Researcher: A methionine on a short helix sits in the middle of this site, on the carrier domain of the nonribosomal peptide synthetase easA from Emericella nidulans. The binder is an antibody Fv, numbered sequentially along each chain.

Target: EPETLLERQVQQAWADVLRLPPTQIPIEHKSFLSVGGDSITAMHVVSWLRVRGITVAVRDVLESKSVAQLAQTAEVKD

Starting design: VH: EVQLQQSGPELVKPGASVKISCKTSGYTFEDNLIYWVKQSLGKSLEWIGGNLFEIDIATYKQFFKGKATLTVDKSSSTAYMELRSLTSEDSAVYYCARRNDLFNLAMDFWGQGTSVTVSS VL: DIVMTQSQKFMSTSVGDRVSVTCKSSQNIENYLAWYQQKPGQSPKALIYSASNRASGVPDHFTGSGSGTDFTLTISNVQSADLAEYFCQQEYNSNFTFGGGTKLEIK

In silico complex, binder last:
């Protein structure tokens, strides 16, 4: 249950990249690696968000504890 | 100009280990993965795994877990693959390759290949 | 694993001809397919990504097409320099797999 548009976009990025329904990507308590991500798919998340004006570092994709935490690191371009 | 320079050919005995280097130059590699690919004579290409320079986190094809270890040395811009417990089935040409995952391009730069021959 | 099948292992053609190399995946991979060219004694070279986009520096007589499970690399107006083996590769998931290859010979 994302609380912000940014959390929804990060959730969708993980879902699309990992080929999972968004309902299997919790907003809190699960890291990208714990839901099946890896270093390759982490770079795909970075790219997915970048073309939508959202910048995250690959380190933050891999080290954030949740979608919500990753969303907090993001830089959004107007 | 982007270049990936691999270490030279290896002739080794069964049971030994080998460590192949792949020195990268001509581009920043902080947001790139280096992939490793095996090509046995008469067989297709097999993806082994990829390693991210920034964090040194590797992803492996299941078959190659335990056989290959991928590491990076960021200060020298060099990626390494160590193959352990070698058998004749490991004889192949091994390539490193870069995929520009930030732009969703294919593996656009390849090393020249390193021949590994395991003799009995 | 997603199995990539290139049913034609060898093809022979002449300069100026048009040839099609086919590749079939064991499941729907949308457009997540790349084509590589490997000339004798050389490393592979990327030709096509995302099924139909030419990589930088690739001549426009190489055309990729298809989606889903059936993909084609078309080489129009074949040149002697096109003597190579051609591989497809899925990039639908991080467990990348390659087709078995198609060797193209130029008469």
């Amino acid at each position: 249950e994302p609380e912000t548009l940014l959390e929804r976009q990060v959730q969708q990025a993980w879902a699309d990249v990992l080929r999972l329904p968004p309902t299997q990507i919790p907003i809190e308590h699960k890291s990208f690696l714990s839901v099946g991500g890896d270093s390759i798919t982490a770079m795909h998340v970075v790219s997915w968000l970048r073309v939508r004006g959202i910048t995250v570092a690959v380190r933050d994709v891999l080290e954030s504890k949740s979608v919500a935490q990753l969303a907090q690191t993001a830089e959004v371009k107007d | 100009e982007v270049q990936l320079q691999q270490s030279g050919p290896e002739l080794v005995k069964p049971g030994a280990s080998v460590k192949i280097s792949c020195k990268t130059s001509g581009y920043t590699f902080e947001d790139n993965l280096i992939y490793w690919v095996k090509q046995s004579l008469g067989k297709s290409l097999e993806w082994i795994g990829g390693n991210l320079f920034e964090i040194d986190i590797a992803t492996y094809k299941q078959f190659f877990k335990g056989k290959a270890t991928l590491t990076v040395d960021k200060s020298s811009s060099t990626a390494y693959m160590e193959l352990r417990s070698l058998t004749s089935e490991d004889s192949a040409v091994y390539y490193c390759a870069r995929r520009n995952d930030l732009f969703n391009l294919a593996m656009d730069f390849w090393g020249q290949g390193t021949s590994v021959t395991v003799s009995s | 694993d997603i199995v990539m099948t290139q049913s034609q292992k060898f093809m022979s053609t002449s300069v100026g001809d048009r040839v099609s190399v086919t590749c079939k995946s064991s499941q729907n991979i949308e457009n997540y397919l790349a084509w590589y060219q490997q000339k004798p004694g050389q490393s592979p070279k990327a030709l096509i990504y995302s099924a139909s986009n030419r990589a930088s520096g690739v001549p426009d007589h190489f055309t990729g097409s298809g989606s889903g499970t059936d993909f084609t690399l078309t080489i129009s107006n074949v040149q002697s320099a096109d003597l190579a083996e051609y591989f497809c590769q899925q990039e639908y998931n991080s467990n990348f797999t390659f087709g078995g290859g198609t060797k193209l010979e130029i008469k």

Modeller: That is the target's Met43, flanked by Ser39, Ile40 and His44. The heavy chain covers this stretch, while the light chain reaches the target's Arg19, Asp38 and Ile40. Every structure and effect here is computed by modelling the complex, not measured. Each variant is compared with the reference, the best design so far.

Researcher: What does heavy E54Y/I55T do?

Modeller: Predicted affinity decreases. In CDR-H2, heavy Glu54 forms a salt bridge with the target's Arg59, and heavy Ile55 rests against Arg59 and Leu62. The variant has no reliable placement, but losing the charge, the hydrophobic bulk or both could be responsible.

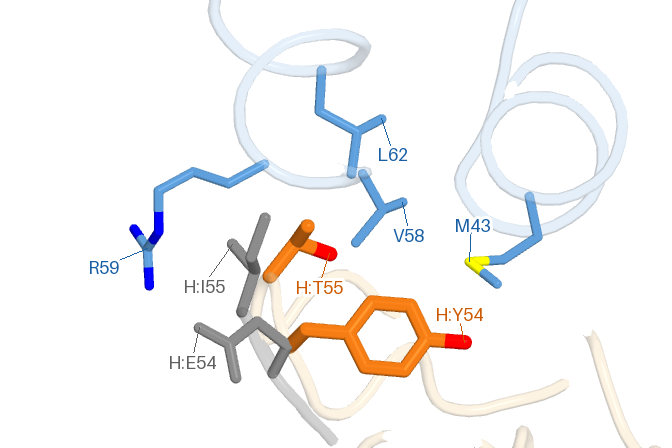
Heavy E54Y/I55T overlaid on the reference pose near target Arg59 and Leu62, with old side chains gray, new ones orange and target residues blue. Throughout, dashed lines are the polar contacts of just the one model drawn; the description keeps to bonds found in a majority of the models.

Researcher: And heavy I57N?

Modeller: Computed binding is about level. Heavy Ile57 leans on the target's Ser39, and asparagine hydrogen-bonds to it instead, apparently an even trade. The reference keeps isoleucine.

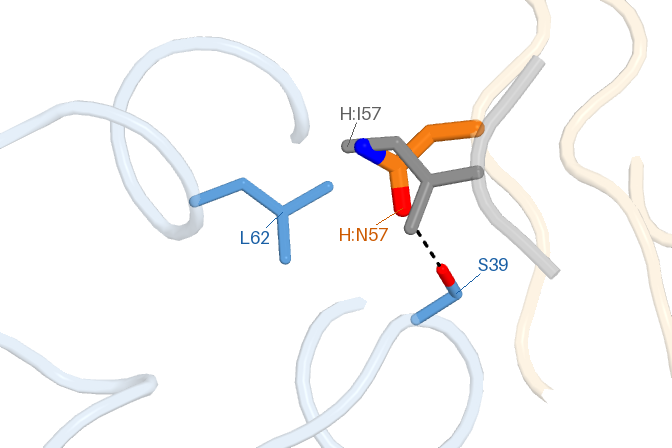
Heavy I57N beside target Ser39 and Leu62.

Researcher: Heavy A58L with light Y92W?

Modeller: That is predicted to bind worse. Heavy Ala58 only grazes the target's Ser39, while light Tyr92 lies against Arg19 and hydrogen-bonds to it through the backbone. Both replacements are larger, so crowding is possible, but the pose is too uncertain to tell.

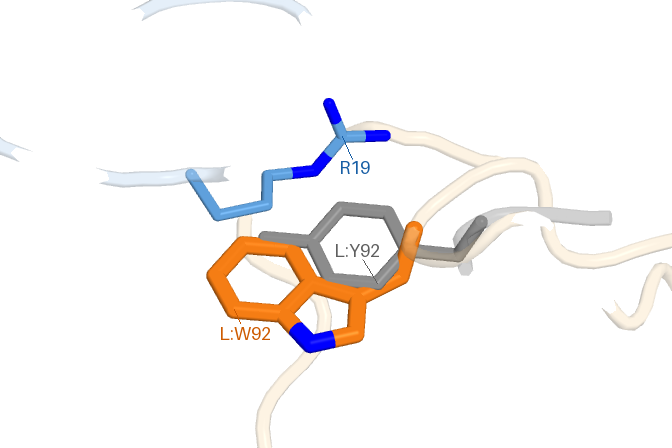
Light Y92W beside target Arg19.

Researcher: What about light Y32K?

Modeller: Predicted affinity hardly moves. Light Tyr32, in CDR-L1, lies against the target's Arg19, whereas lysine scarcely reaches it. That ring contact seems dispensable, though tyrosine stays.

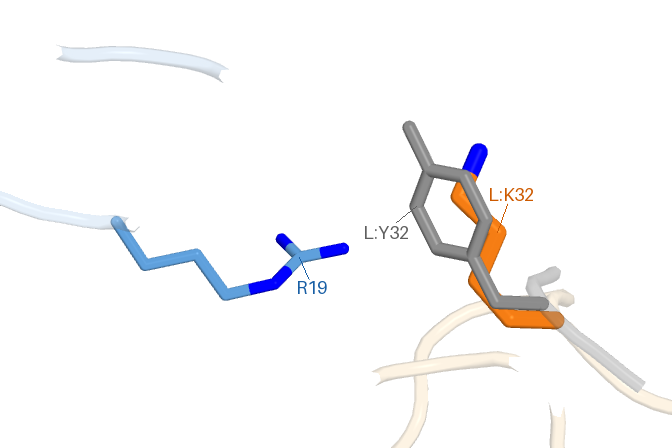
Light Y32K beside target Arg19.

Researcher: Heavy I55R with light Y32W?

Modeller: Computed binding goes down sharply. Heavy Ile55 contacts the target's Arg59 and Leu62, and light Tyr32 contacts Arg19. An arginine facing Arg59 could be repelled, but the complex is unresolved and the tryptophan may contribute.

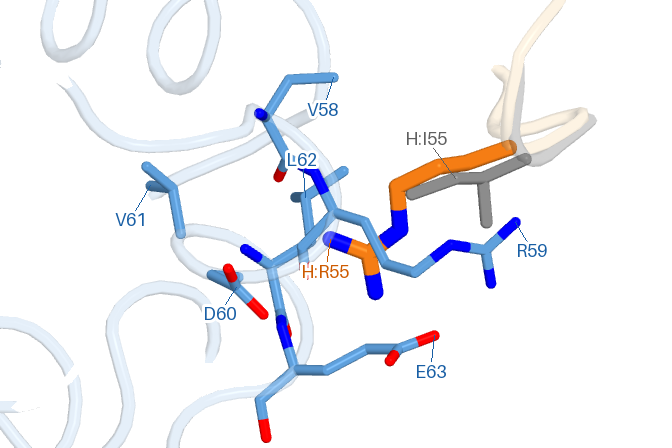
Heavy I55R overlaid on the reference pose near target Val58, Arg59 and Leu62.

Researcher: Heavy L33Y/L52Y/E54R?

Modeller: It is predicted to weaken binding. Both heavy leucines touch the target's Ser39 and Met43, with Leu33 also reaching Ile40 and Leu52 reaching Val58. Tyrosines may be too bulky there, and E54R turns Arg59's salt-bridge partner into a like charge. No dependable pose emerges to check either idea.

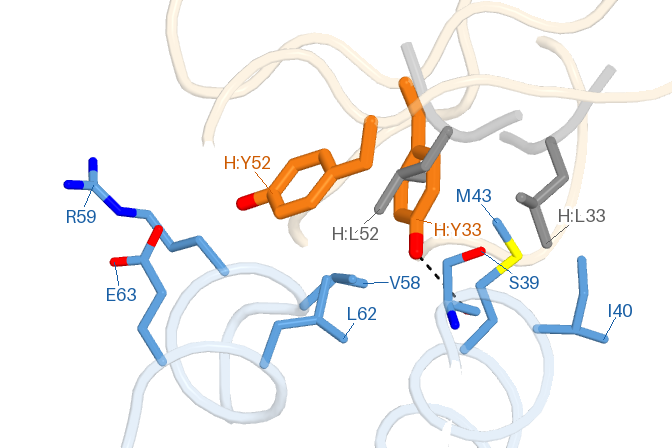
Heavy L52Y and L33Y near target Ser39, Ile40, Met43 and Val58.

Researcher: Heavy T59R alone?

Modeller: A large predicted loss. Heavy Thr59 nestles against the target's Asp38 and Ile40, hydrogen-bonding to both the side chain and backbone of Ser39. The arginine variant cannot be placed with confidence. Despite the nearby aspartate, a long side chain probably cannot reproduce that close fit.

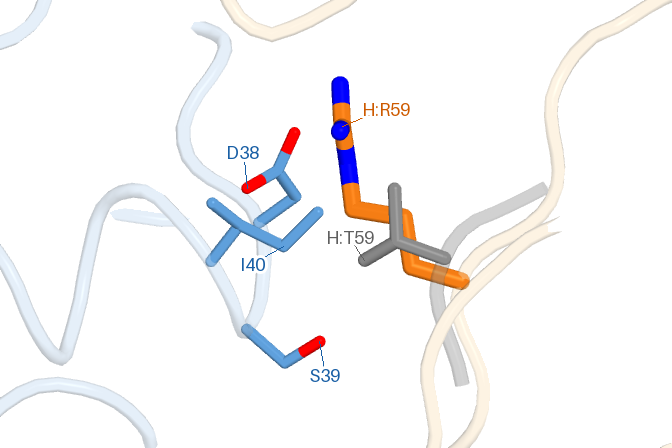
Heavy T59R overlaid on the reference pose at target Asp38, Ser39 and Ile40.

Researcher: Heavy I55L/F103L?

Modeller: Predicted affinity increases, and this becomes the reference. Heavy Leu55 touches the target's Val58 and Arg59, where isoleucine touched Arg59 and Leu62. Heavy position 103, in CDR-H3, has no lasting contact either way, and light Phe96 loses Ile40. Leucine may fit Val58 better, but neither mutation is isolated.

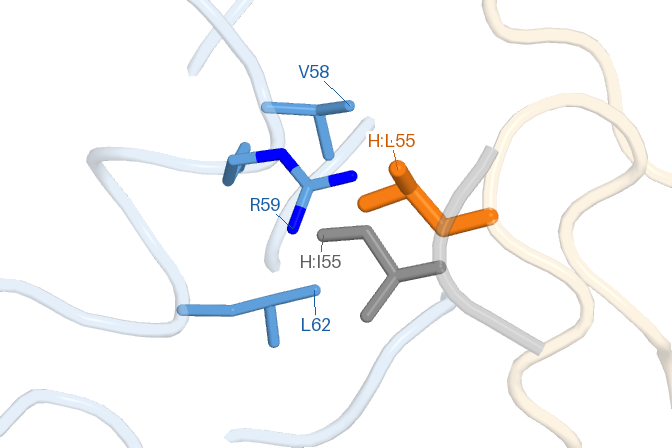
Heavy I55L near target Val58, Arg59 and Leu62.

Researcher: Heavy A58P?

Modeller: Computed binding goes up, so proline is carried forward. Like alanine, it only brushes the target's Ser39, so its own contacts do not explain the result. Proline restricts the backbone and may steady this part of CDR-H2.

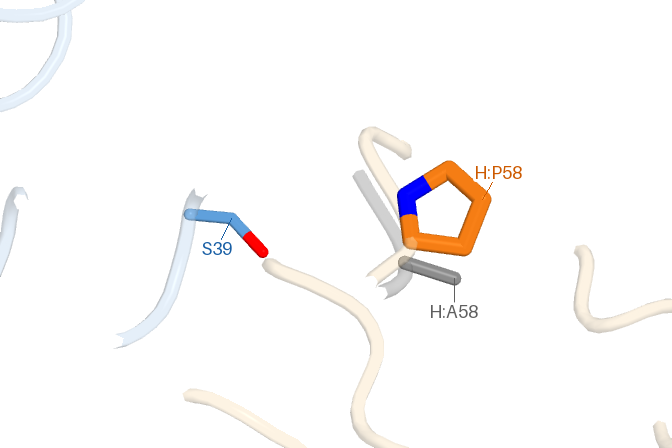
Heavy A58P beside target Ser39.

Researcher: Heavy G50S/L52Q/L102F?

Modeller: The variant is predicted to bind much worse. Heavy Gly50 skims the target's Ser39, heavy Leu52 covers Ser39, Met43 and Val58, and heavy Leu102 meets Met43 and Ser47. With no trustworthy pose, I can only suspect added bulk or a polar glutamine against hydrophobic surface.

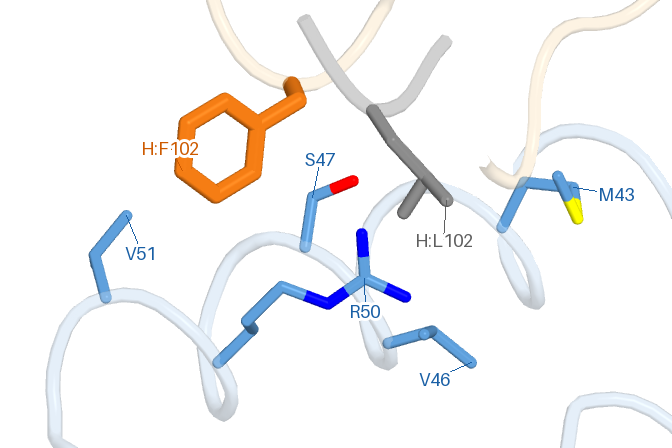
Heavy L102F near target Met43, Ser47 and Arg50.

Researcher: Heavy L52T/I57L/T59I?

Modeller: Predicted affinity decreases steeply. Heavy Thr52 retains only the target's Met43, and heavy Leu57 keeps a backbone hydrogen bond to Ser39 but no longer rests on it. Heavy Ile59 still touches Asp38 and Ile40, without threonine's hydrogen bonds to Ser39. Other contacts with Met43, Ile40 and His44 also vanish, and new ones to Val58 and His44 apparently do not compensate.

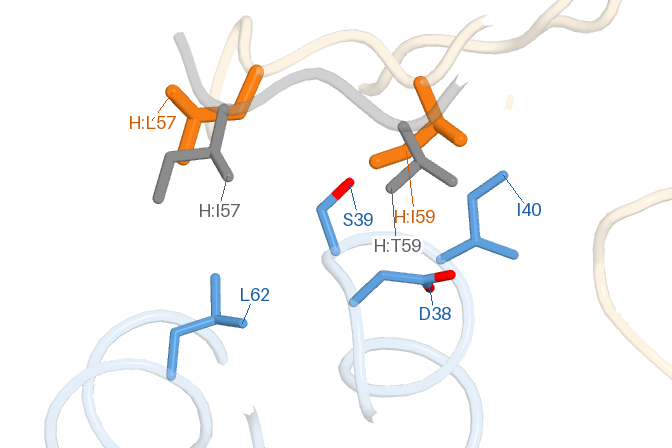
Heavy T59I and I57L near target Asp38, Ser39 and Ile40.

Researcher: Heavy G50I/R99T?

Modeller: Computed binding goes down a long way. Isoleucine adds bulk where heavy Gly50 sits by the target's Ser39, and threonine is probably too short for heavy Arg99's hydrogen bond to His44. The placement is uncertain, so the cause stays open.

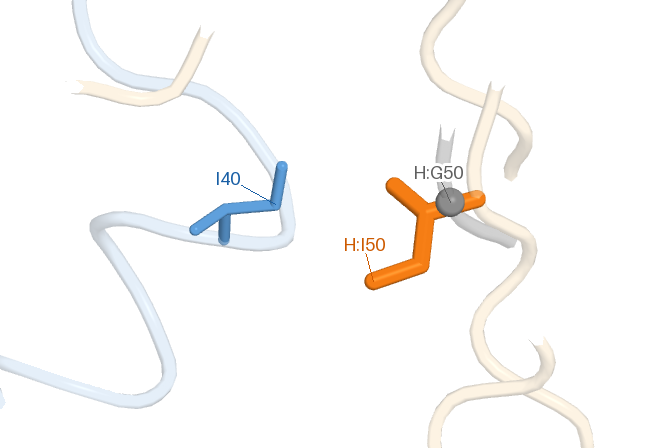
Heavy G50I beside target Ile40.

Researcher: Heavy Y35I/R99F?

Modeller: A predicted loss. Heavy Ile35 lacks tyrosine's contact with the target's Ile40, and heavy Phe99 touches Met43 instead of hydrogen-bonding to His44. Heavy Ile57 and Thr59 also lose part of their hold on Ser39 and Ile40, which may outweigh gains at Val58 and Arg59, including a salt bridge from heavy Glu54.

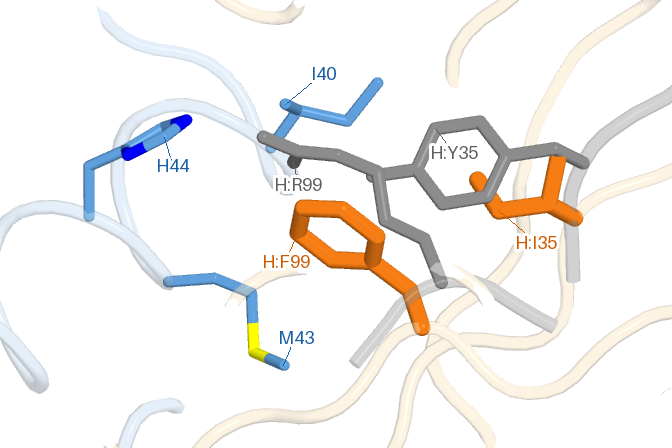
Heavy R99F and Y35I near target Ile40, Met43 and His44.

Researcher: Heavy I57E/P58A/D101S?

Modeller: This is predicted to weaken binding greatly. It puts a charge where heavy Ile57 meets the target's Ser39, undoes the proline, and shortens heavy Asp101, which touches Met43. Losing proline probably contributes, given its earlier effect, but the new contacts cannot be read reliably.

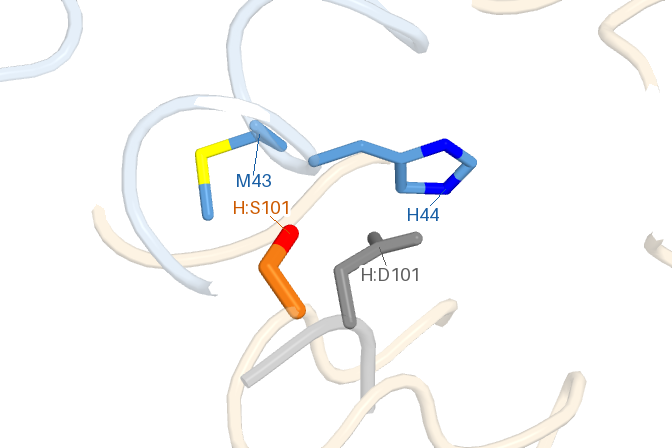
Heavy D101S overlaid on the reference pose near target Met43 and His44.

Researcher: Heavy R99N/N100D/L102I?

Modeller: A large predicted gain, making this the reference. Heavy Leu102 touched the target's Met43 and Ser47, whereas isoleucine contacts Met43, Val46 and Arg50, with a backbone hydrogen bond to Ser47. Heavy Asn99 gives up arginine's bond to His44, position 100 has no stable contact before or after, and heavy Tyr35 loses Ile40. Yet heavy Leu103 now reaches Arg50, and heavy Leu105 reaches Met43 and His44. CDR-H3 seems to settle along the helix, though no single mutation can take the credit.

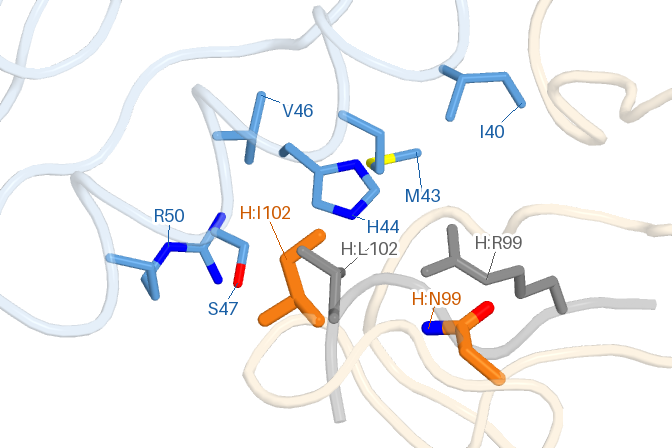
Heavy L102I and R99N near target Met43, His44, Val46, Ser47 and Arg50.

Researcher: Light I29V?

Modeller: Computed binding is essentially unchanged. Neither side chain makes steady contact with the target, so trimming this CDR-L1 residue plausibly matters little. Isoleucine stays.

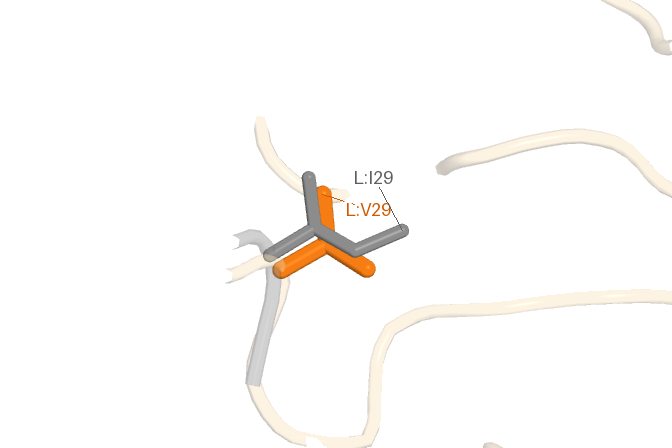
Light I29V, with no target residue close enough to draw.

Researcher: Which design is best overall?

Modeller: The one carrying heavy I55L/A58P/R99N/N100D/L102I/F103L. It is predicted to bind far better than the start, with a confidently modelled interface.

Final design: VH: EVQLQQSGPELVKPGASVKISCKTSGYTFEDNLIYWVKQSLGKSLEWIGGNLFELDIPTYKQFFKGKATLTVDKSSSTAYMELRSLTSEDSAVYYCARNDDILNLAMDFWGQGTSVTVSS VL: DIVMTQSQKFMSTSVGDRVSVTCKSSQNIENYLAWYQQKPGQSPKALIYSASNRASGVPDHFTGSGSGTDFTLTISNVQSADLAEYFCQQEYNSNFTFGGGTKLEIK

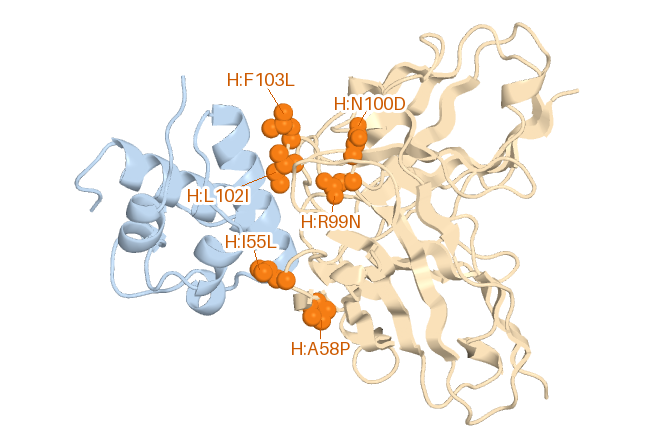
The final complex, with the target pale blue, the binder pale orange and side chains that differ from the start as orange spheres.

Researcher: What does this target want from a binder?

Modeller: The predictions favor aliphatic side chains around its Met43: heavy Leu33, Leu52, Ile102 and Leu105. Heavy Leu103 extends that cover to Arg50 and Val51, and heavy Leu55 to Val58 and Arg59. The target's Ser39 suits a small hydrogen-bonding partner, heavy Thr59, with proline just before it, while Ile40 sits against the aromatic heavy Trp47 and light Phe96.

Around the edge, heavy Glu30 pairs with the target's Arg50, light Ser94 hydrogen-bonds to Asp38, and light Tyr32 and Tyr92 meet Arg19. Heavy Ile57 tolerates asparagine, and light Tyr32 tolerates lysine.

The clearest thing to avoid is arginine at heavy 59. The predictions also disfavor enlarging heavy Gly50, aromatic or polar replacements for heavy Leu52, and positive charge facing the target's Arg59, though that evidence comes only from combined mutations.